Side-chain requirements of an antibody Fv against a ChrR-like cupin

The target is a ChrR-like cupin domain-containing protein from Streptosporangiales: MITHMPRDLEWHPYTIPGSAPQVELARLRANRETGSFLALVRFPAGWARPGSGHYRCGEEFTVLEGELQVSGVTYRAGDAAWIPAGRERHDSRSDAGAMALAWFSGPAEWVPAPG

The starting antibody Fv is: VH: EVQLVESGGGLVQPGGSLRLSCAASGFDLDDFQMNWVRQAPGKGLEWVGEIYDRLFGGTTHYAESVKGRFTISRDDSKNSLYLQMNSLKTEDTAVYYCARNDYPFWRSRNSGGGLDPWGQGTTVTVSS VL: DIVMTQTPLSLSVTPGQPASISCKSSQSVKGFSGKIYLNWVLQKPGQSPQRLIYEASKRASGVPDRFSGSGSGTDFTLKISRVEAEDVGVYYCMQSYSPPTFGQGTKLEIK

Predicted starting complex, target first:
């Protein structure tokens, strides 16, 4: 059994591609062969990734605290989304900050839209 | 034993190109965010750029002074990190170090933090 | 970019005496969990840099206990309780909260 408690996790600052400011991320589980991983992500207030793009892998996230906006939809605590590989999203942000649980089905390679 | 060894330094003329290598042993390079740091003669340390681990697509970021001219890459099959330097200027004269961000991303466990290890450095001289 | 400012830039110390180096960051390098992304790096004469302190106060493996780091937020201090000849070199503070940036360095000499 693997137990994850916020006080016991190893947090690390990370720049999500195309975004600012940095988040803090704690990796809960990763599969070295597939590149899939599960992480907790702390978004500071004012975080944003403006513009459009997609990941080459799928992403599933659940907001645990605060608010996260993706493609005009606001997700609050308890809300979840699944975004398939290659599916475009736009204008991600967290005005007040958020904590989310995110699973990526492979390496989180961001591909920004042209232009 | 965890170790980094740089190579490929030398004398080049302004406008020239040079490719530096950083060979890693004792750990898997693609499990870590890696950095290039340089030190001009008689000066302090200056961050050049970084490459994220494989889970984040190998994304790179660069200091403004080298953006558009330098490219960081890695080759997992050779456990090696590279710095391609183009359009070199006399201001690029420095000892170049590779350094590992000591946060192993393949495991959810404590890291040591900071940059460790550092390589021994390789000298680049840009002069007419 | 987070600007790191060290004082003093040069320090001449009698062997056996204490030394203290200050580092100030232009903004907080403390994460939400309380983790402090402040590091001290030592470059001995003719050598490559080496990790000395991480997380503001944690000594890297093999670093003598006469070295101690402290501070939080934006103000940090490295202390050497009793300077020895082998401690000569240039000390850098470095933040790792964003892409790394370094202080100007403090050269420690024995007088």
């Amino acid at each position: 059994m693997i137990t994850h408690m916020p006080r016991d996790l190893e947090w690390h600052p990370y720049t999500i591609p195309g975004s600012a400011p940095q988040v803090e991320l704690a990796r809960l589980r990763a599969n070295r062969e597939t590149g899939s991983f599960l992480a907790l992500v702390r978004f500071p207030a004012g975080w944003a990734r403006p513009g459009s793009g997609h990941y080459r892998c799928g992403e599933e996230f659940t907001v645990l605290e605060g608010e996260l906006q993706v493609s005009g939809v606001t997700y609050r605590a308890g809300d979840a989304a699944w975004i398939p590989a290659g599916r475009e999203r736009h204008d991600s942000r967290s005005d007040a900050g958020a904590m989310a649980l995110a699973w990526f089905s492979g390496p989180a390679e961001w591909v920004p839209a042209p232009g | 034993e965890v170790q980094l060894v740089e190579s490929g330094g030398g004398l080049v003329q302004p406008g020239g190109s040079l490719r530096l290598s950083c060979a890693a042993s004792g750990f898997d390079l693609d499990d870590f965010q890696m950095n290039w740091v340089r030190q001009a003669p008689g000066k302090g340390l200056e961050w050049v750029g970084e490459i994220y681990d494989r889970l984040f697509g190998g994304t790179t970021h660069y200091a403004e002074s080298v953006k558009g001219r330098f490219t960081i890459s890695r080759d997992d099959s050779k456990n090696s990190l590279y710095l391609q330097m183009n359009s070199l200027k006399t201001e690029d004269t420095a000892v170049y170090y590779c350094a590992r961000n000591d946060y192993p991303f393949w495991r959810s466990r404590n890291s040591g933090g900071g940059l460790d290890p550092w390589g021994q450095g390789t000298t680049v001289t840009v002069s007419s | 970019d987070i600007v790191m400012t060290q004082t003093p830039l040069s320090l001449s110390v009698t062997p056996g005496q204490p030394a203290s180096i200050s580092c100030k960051s232009s903004q907080s390098v403390k994460g939400f969990s309380g983790k402090i992304y402040l590091n001290w790096v030592l470059q001995k004469p003719g050598q490559s840099p080496q990790r000395l302190i991480y997380e503001a106060s944690k000594r890297a493996s093999g670093v003598p206990d006469r070295f101690s780091g402290s501070g939080s937020g934006t103000d940090f201090t490295l202390k050497i309780s009793r300077v020895e000849a082998e401690d000569v070199g240039v000390y850098y503070c470095m933040q790792s909260y964003s892409p790394p940036t370094f202080g100007q360095g403090t050269k420690l000499e024995i007088k």

The site consists mainly of target strands bearing His12 to Tyr14, Glu24 to Arg27, and Phe37, bordered by loop residues including Glu10, Trp11 and Arg32. The heavy chain covers target Tyr14, Arg27 and Arg32, while the light chain meets Trp11, Pro13 and Glu24. Numbering is sequential along each chain and follows no antibody scheme. All structures and binding effects described here are computed, and none has been measured.

1. Heavy-chain Tyr52Gln with light-chain Phe32Trp and Tyr37Phe is predicted to be better. In CDR-L1, Trp32 keeps a backbone hydrogen bond to target Glu24, and its larger ring reaches Trp11 and Met99 as well as Arg42. Light-chain Phe37 stays on target Pro13 but gives up hydrogen bonds to Trp11 and Glu24. In CDR-H2, Gln52 preserves the bond to the target Thr15 backbone. Greater burial may explain the gain, though no swap is isolated. All three are carried forward.

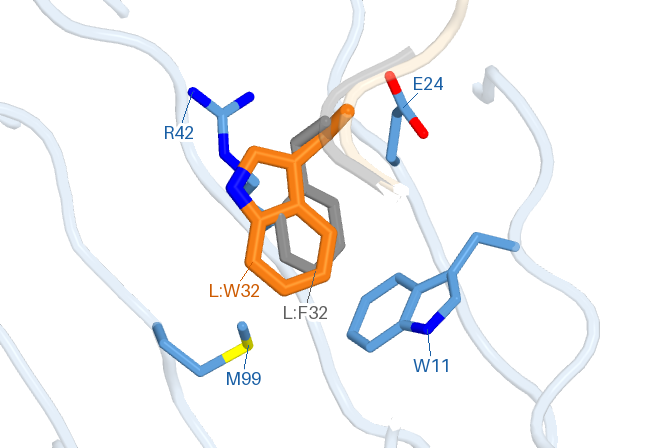
Light-chain Phe32Trp is shown with target Trp11, Glu24, Arg42 and Met99, with the old side chain gray, the new one orange and target residues blue. In every panel, a dashed line is a polar contact in that particular model; a bond that most other predictions lack is treated as absent in the text.

2. Heavy-chain Arg54Val with Trp106Gln probably makes a worse binder, according to the prediction. Arg54 in CDR-H2 lies against target Arg32 and bonds to its backbone despite their like charges, and Trp106 in CDR-H3 rests on the same residue. Neither replacement keeps these contacts, which suggests that they outweigh the repulsion removed.

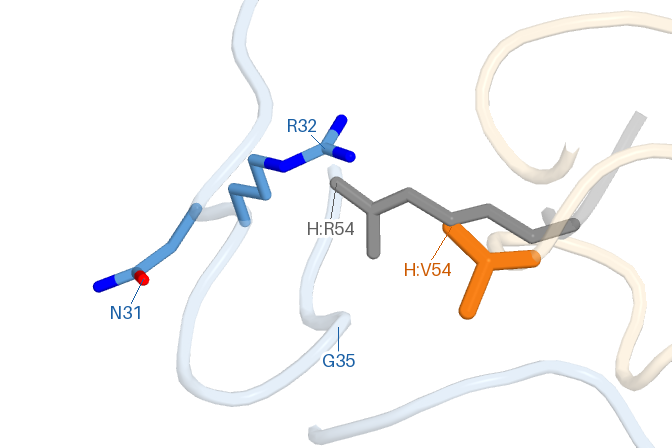
Heavy-chain Arg54Val is shown with target Asn31, Arg32 and Gly35.

3. With heavy-chain Phe105Leu and Trp106Glu and light-chain Ser96Asn, the variant is expected to bind more weakly than the best design so far. Leu105 retains target Arg27 but loses Ala30. Glu106 leaves target Arg32 despite its complementary charge, so a broad ring may suit that arginine better. Light-chain position 96 remains peripheral.

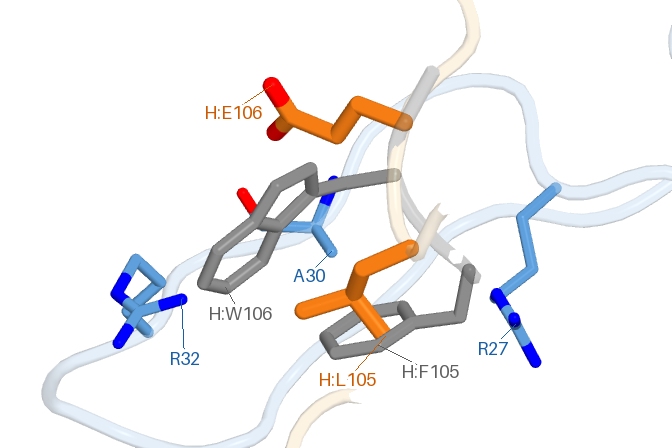
Heavy-chain Phe105Leu and Trp106Glu are shown with target Arg27, Ala30 and Arg32.

4. For heavy-chain Phe56Trp and Phe105Asp, predicted affinity worsens. Phe56 in CDR-H2 occupies a largely hydrophobic patch around target Tyr14, Leu25 and Phe37. Tryptophan stays there and reaches target Arg27, but loses Ile16, Pro17 and Tyr55. Asp105 forms no lasting contact, and the missing ring against target Arg27 and Ala30 is a plausible cost.

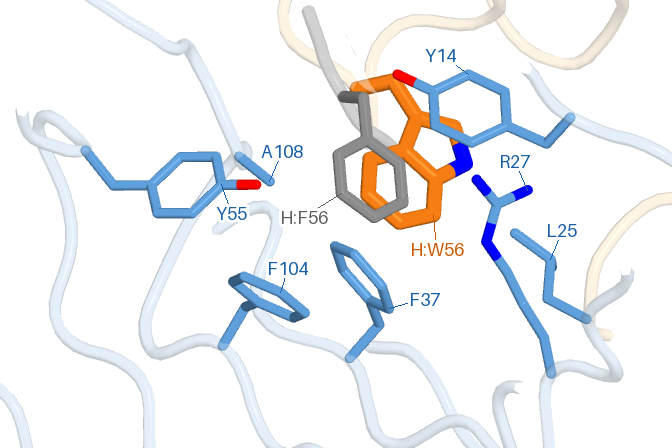
Heavy-chain Phe56Trp is shown among target residues including Tyr14, Leu25, Arg27 and Phe37.

5. Heavy-chain Arg109Leu with light-chain Lys35Ala and Tyr97His is predicted to be far worse. Tyr97 in CDR-L3 rests on target Pro13, hydrogen-bonds to Glu24 and bonds through its backbone to Gln22, whereas histidine only grazes them. Ala35 removes a salt bridge to target Glu10. Since heavy-chain Arg109 is marginal to begin with, the light-chain losses seem the likelier cause.

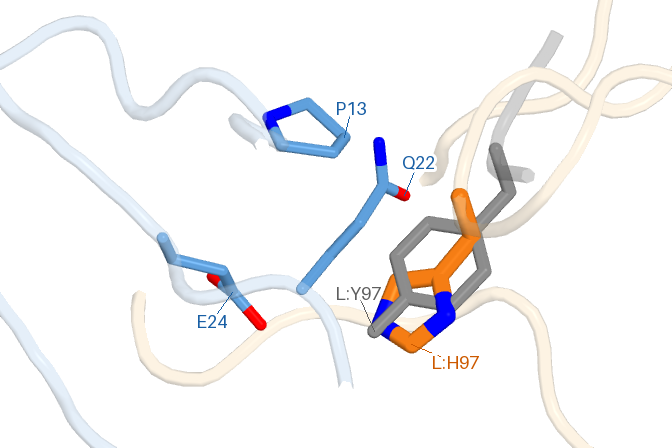
Light-chain Tyr97His is shown with target Pro13, Gln22 and Glu24.

6. Heavy-chain Phe56Ile and Asn110Phe with light-chain Gly31Ala give what is modelled as a poorer binder. Ile56 keeps only Tyr14 of the target's hydrophobic patch. In CDR-H3, Phe110 loses the packing and backbone hydrogen bond that asparagine makes with target Glu10, perhaps because a bulky nonpolar ring suits this acidic spot badly. Light-chain position 31 stays marginal.

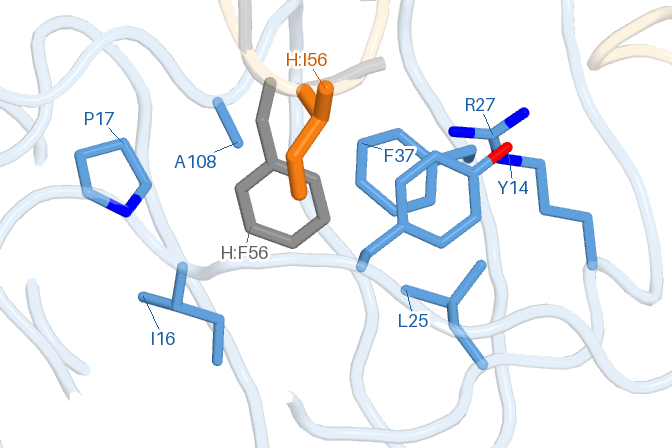
Heavy-chain Phe56Ile is shown among target residues including Tyr14, Ile16, Pro17 and Leu25.

7. With heavy-chain Arg54Lys and Asn110Ile and light-chain Ser33Asp, the variant is expected to bind far more weakly than the best design so far. Lys54 keeps the bond to the target Arg32 backbone but not the packing, and Ile110 largely releases target Glu10. Light-chain Asp33 gains a bond to the target Trp11 backbone but brings negative charge near Glu10, which may compound the losses.

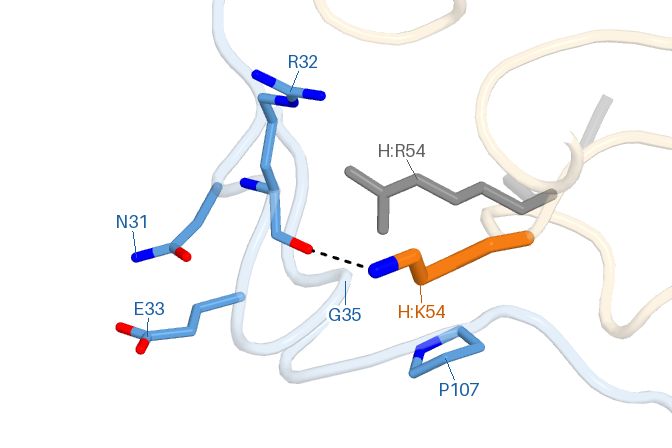
Heavy-chain Arg54Lys is shown with target Asn31, Arg32, Glu33, Gly35 and Pro107.

8. For light-chain Phe37Tyr and Tyr97Phe, computed affinity falls. The pair effectively moves a hydroxyl between loops. Tyr37 regains its hydrogen bond to target Glu24, while Phe97 retains only a faint touch on target Pro13, Gln22 and Glu24. The hydroxyl therefore appears more useful at position 97, where it may hold the ring in place.

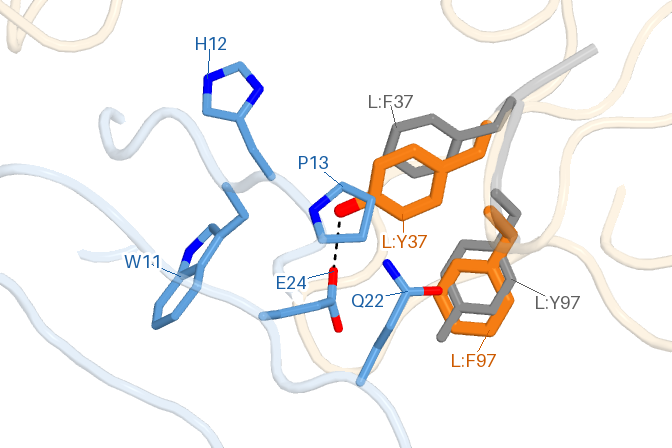
Light-chain Phe37Tyr and Tyr97Phe are shown with target Trp11, His12, Pro13, Gln22 and Glu24.

9. Heavy-chain Asp31Glu with Phe56Val is predicted to make essentially no difference, and neither swap is kept. Glu31 in CDR-H1 preserves the salt bridge to target Arg32 and adds packing. Val56 withdraws from most of the hydrophobic patch but gains a backbone hydrogen bond to target Tyr14. These changes may offset each other. The bond from heavy-chain Gln52 to target Thr15 also disappears, so its loss in several weaker designs is unlikely to explain them alone.

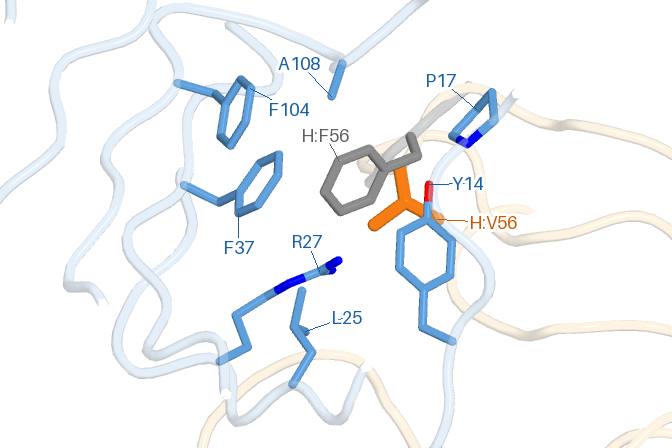
Heavy-chain Phe56Val is shown among target residues including Tyr14, Pro17, Leu25 and Phe37.

10. Heavy-chain Phe105Ser with light-chain Gly31Lys is modelled as a much worse binder. Serine loses the packing on target Arg27 and Ala30, along with the backbone bond to Arg27. Light-chain Lys31 comes to lie against target Glu24 without forming a salt bridge. The result fits a need for bulk at heavy-chain position 105, although the lysine may share responsibility.

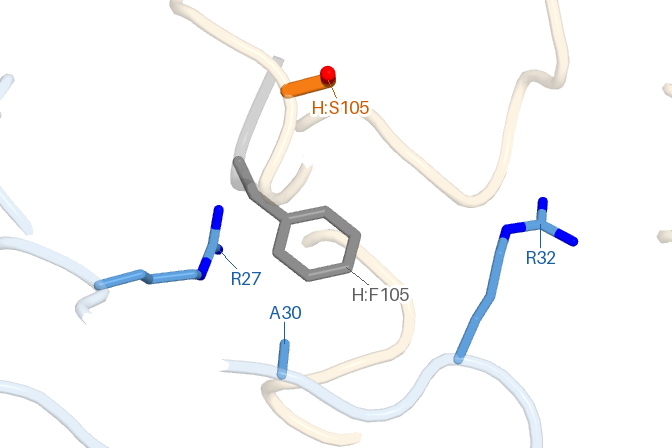
Heavy-chain Phe105Ser is shown with target Arg27, Ala30 and Arg32.

11. With heavy-chain Ser108Trp and light-chain Phe37His, the variant is expected to bind less tightly than the best design so far. Ser108 in CDR-H3 only skirts the target, whereas tryptophan reaches target His4 and Leu28. Light-chain His37 stays on target Pro13. These local contacts do not explain the decline, though hydrogen bonds from CDR-H2 to target Tyr14 and Thr15 are lost.

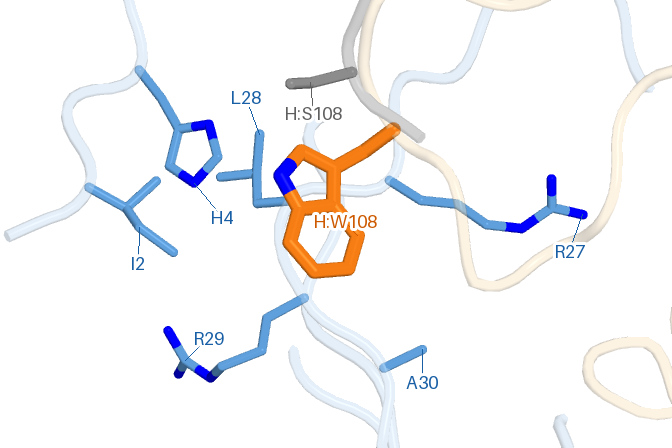
Heavy-chain Ser108Trp is shown among target residues including Ile2, His4, Arg27 and Leu28.

12. For heavy-chain Tyr103Phe and Pro104Ala, predicted affinity improves. Without its hydroxyl, Phe103 leaves target Glu10 and Arg27 and lies against His12 and Tyr14. Ala104 makes no stable contact, but neighbouring Phe105 now reaches target Phe37, and Trp106 gains target Gly35 and a backbone bond to Arg27. The pair may let CDR-H3 settle more closely, outweighing a lost salt bridge between heavy-chain Asp53 and target Arg27. Both swaps are carried forward.

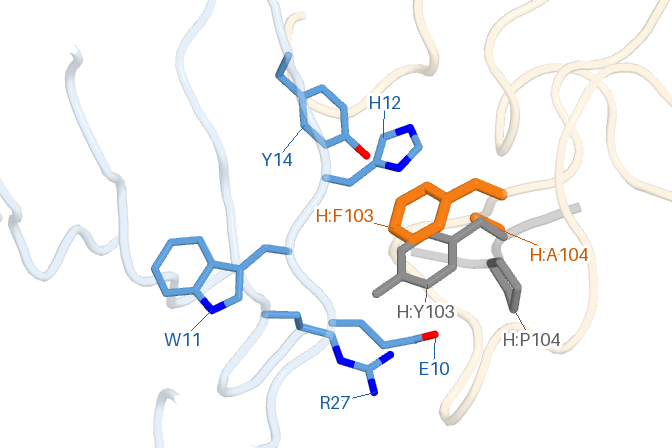
Heavy-chain Tyr103Phe and Pro104Ala are shown with target Glu10, Trp11, His12, Tyr14 and Arg27.

13. Heavy-chain Gly57Asn, Ser108Asp and Asn110Ser are together predicted to be worse. Asn57 adds packing on target Glu109, and Asp108 trades a backbone bond to target Arg27 for a salt bridge. Ser110, however, loses target Glu10 entirely, and heavy-chain Trp106 loses its bond to target Arg27. The new charge pairing apparently fails to repay these hydrogen bonds.

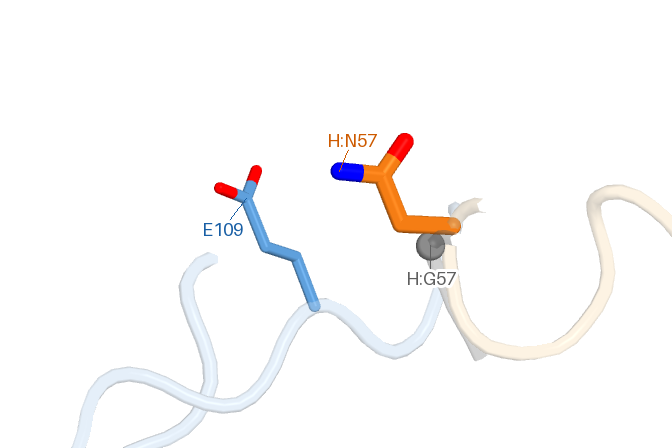
Heavy-chain Gly57Asn is shown with target Glu109.

14. Heavy-chain Gln52Arg with light-chain Tyr97Gln is computed to be a much poorer binder. Arg52 rests on target Tyr14 instead of bonding to Thr15, and adjacent heavy-chain Asp53 loses its hold on that tyrosine. Gln97 loses target Glu24 and scarcely meets Pro13 or Gln22, suggesting that polarity alone cannot replace a phenol.

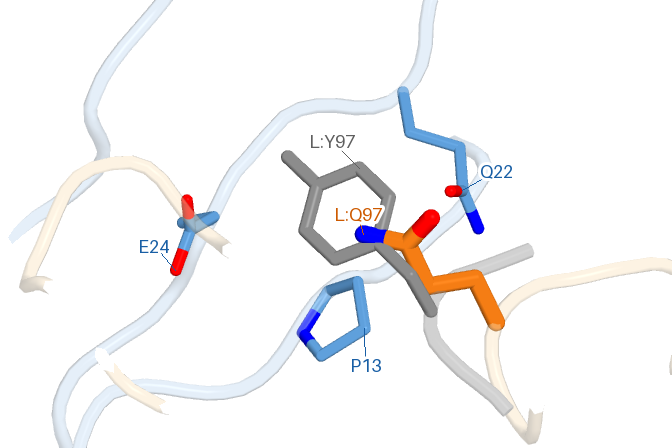
Light-chain Tyr97Gln is shown with target Pro13, Gln22 and Glu24.

15. With heavy-chain Asp53Tyr, Gly57Ser and Ser108Tyr, the variant is expected to bind far more weakly than the best design so far. Tyr53 abandons target Tyr14 for a bond to His12, Ser57 bonds to the target Glu109 backbone, and Tyr108 loses the backbone bond to target Arg27. Heavy-chain Gln52 and Arg54 also lose their hydrogen bonds, so the added bulk may displace the loops.

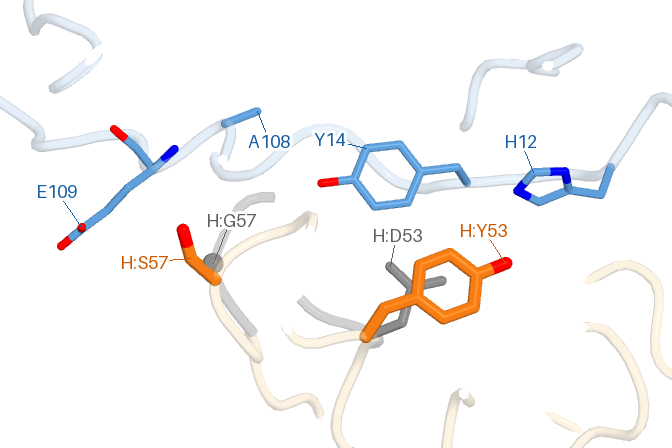
Heavy-chain Gly57Ser and Asp53Tyr are shown with target His12, Tyr14, Ala108 and Glu109.

16. For heavy-chain Leu55Val, Phe56Leu and Trp106Glu, modelled affinity declines. Val55 keeps the main-chain bond to target Ala108, while Leu56 holds target Tyr14 and Leu25 but loses Ile16 and Pro17. Glu106 forfeits the contacts with target Arg27, Ala30, Arg32 and Gly35, which is plausibly the larger cost.

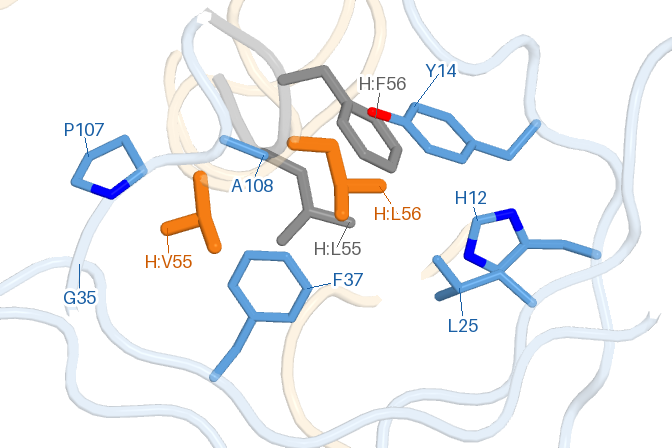
Heavy-chain Phe56Leu and Leu55Val are shown among target residues including Tyr14, Leu25, Phe37 and Ala108.

17. Heavy-chain Ser108Leu with light-chain Tyr97Ile is predicted to be worse. Leu108 loses the backbone bond to target Arg27. Ile97, lacking both ring and hydroxyl, loses target Glu24 and only brushes Pro13 and Gln22. Either loss could account for the result.

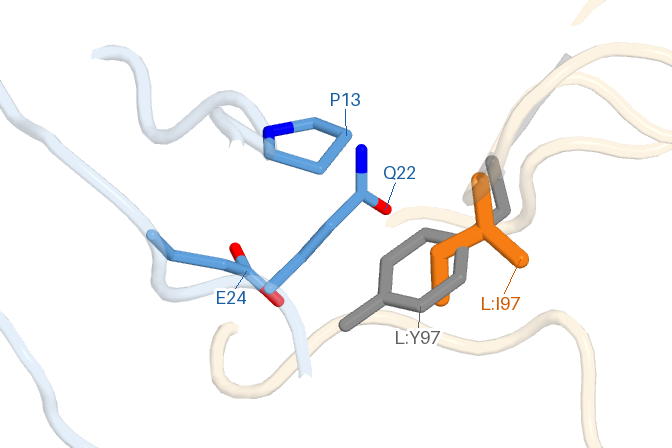
Light-chain Tyr97Ile is shown with target Pro13, Gln22 and Glu24.

The best design overall is design 12, which carries heavy-chain Tyr52Gln, Tyr103Phe and Pro104Ala with light-chain Phe32Trp and Tyr37Phe. It is predicted to be far better than the start, and its interface is modelled with confidence.

Its sequence is: VH: EVQLVESGGGLVQPGGSLRLSCAASGFDLDDFQMNWVRQAPGKGLEWVGEIQDRLFGGTTHYAESVKGRFTISRDDSKNSLYLQMNSLKTEDTAVYYCARNDFAFWRSRNSGGGLDPWGQGTTVTVSS VL: DIVMTQTPLSLSVTPGQPASISCKSSQSVKGWSGKIFLNWVLQKPGQSPQRLIYEASKRASGVPDRFSGSGSGTDFTLKISRVEAEDVGVYYCMQSYSPPTFGQGTKLEIK

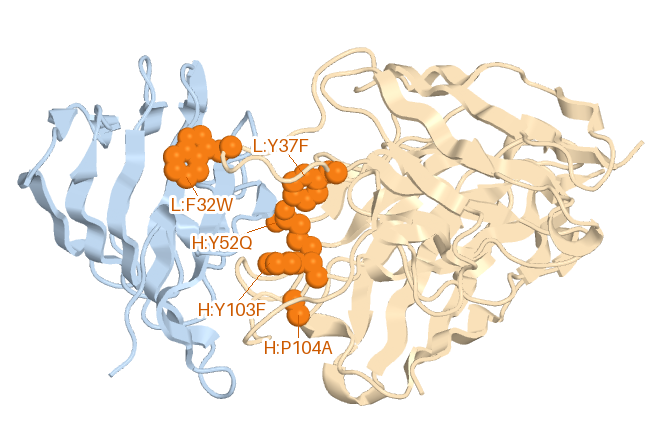
The final complex is shown with the target pale blue, the binder pale orange and the side chains that differ from the start as orange spheres.

Against this target, the predictions favor aromatic packing supported by hydrogen bonds. In the heavy chain, this means Phe103 on target His12 and Tyr14, followed by Ala104, with Phe105 and Trp106 along target Arg27 to Arg32. Small Ser108 and polar Asn110 complete the loop's hold on target Arg27 and Glu10. Acidic heavy-chain residues 28 and 31 pair with target Arg32, heavy-chain Gln52, Asp53 and Arg54 supply hydrogen bonds, and hydrophobic residues 55 and 56 cover the patch around target Tyr14. A ring at 56 is not indispensable, since valine is tolerated alongside heavy-chain Glu31. In the light chain, the predictions favor Trp32 against target Trp11, Arg42 and Met99, Phe37 on target Pro13, and Tyr97 linking target Pro13, Gln22 and Glu24.

They disfavor replacing light-chain Tyr97 or heavy-chain Asn110, shrinking or charging the rings at heavy-chain 105 and 106, enlarging heavy-chain Ser108, and placing an acid beside target Glu10. Because every design combines swaps, these preferences are inferences from combinations, and they are firmest where several designs agree.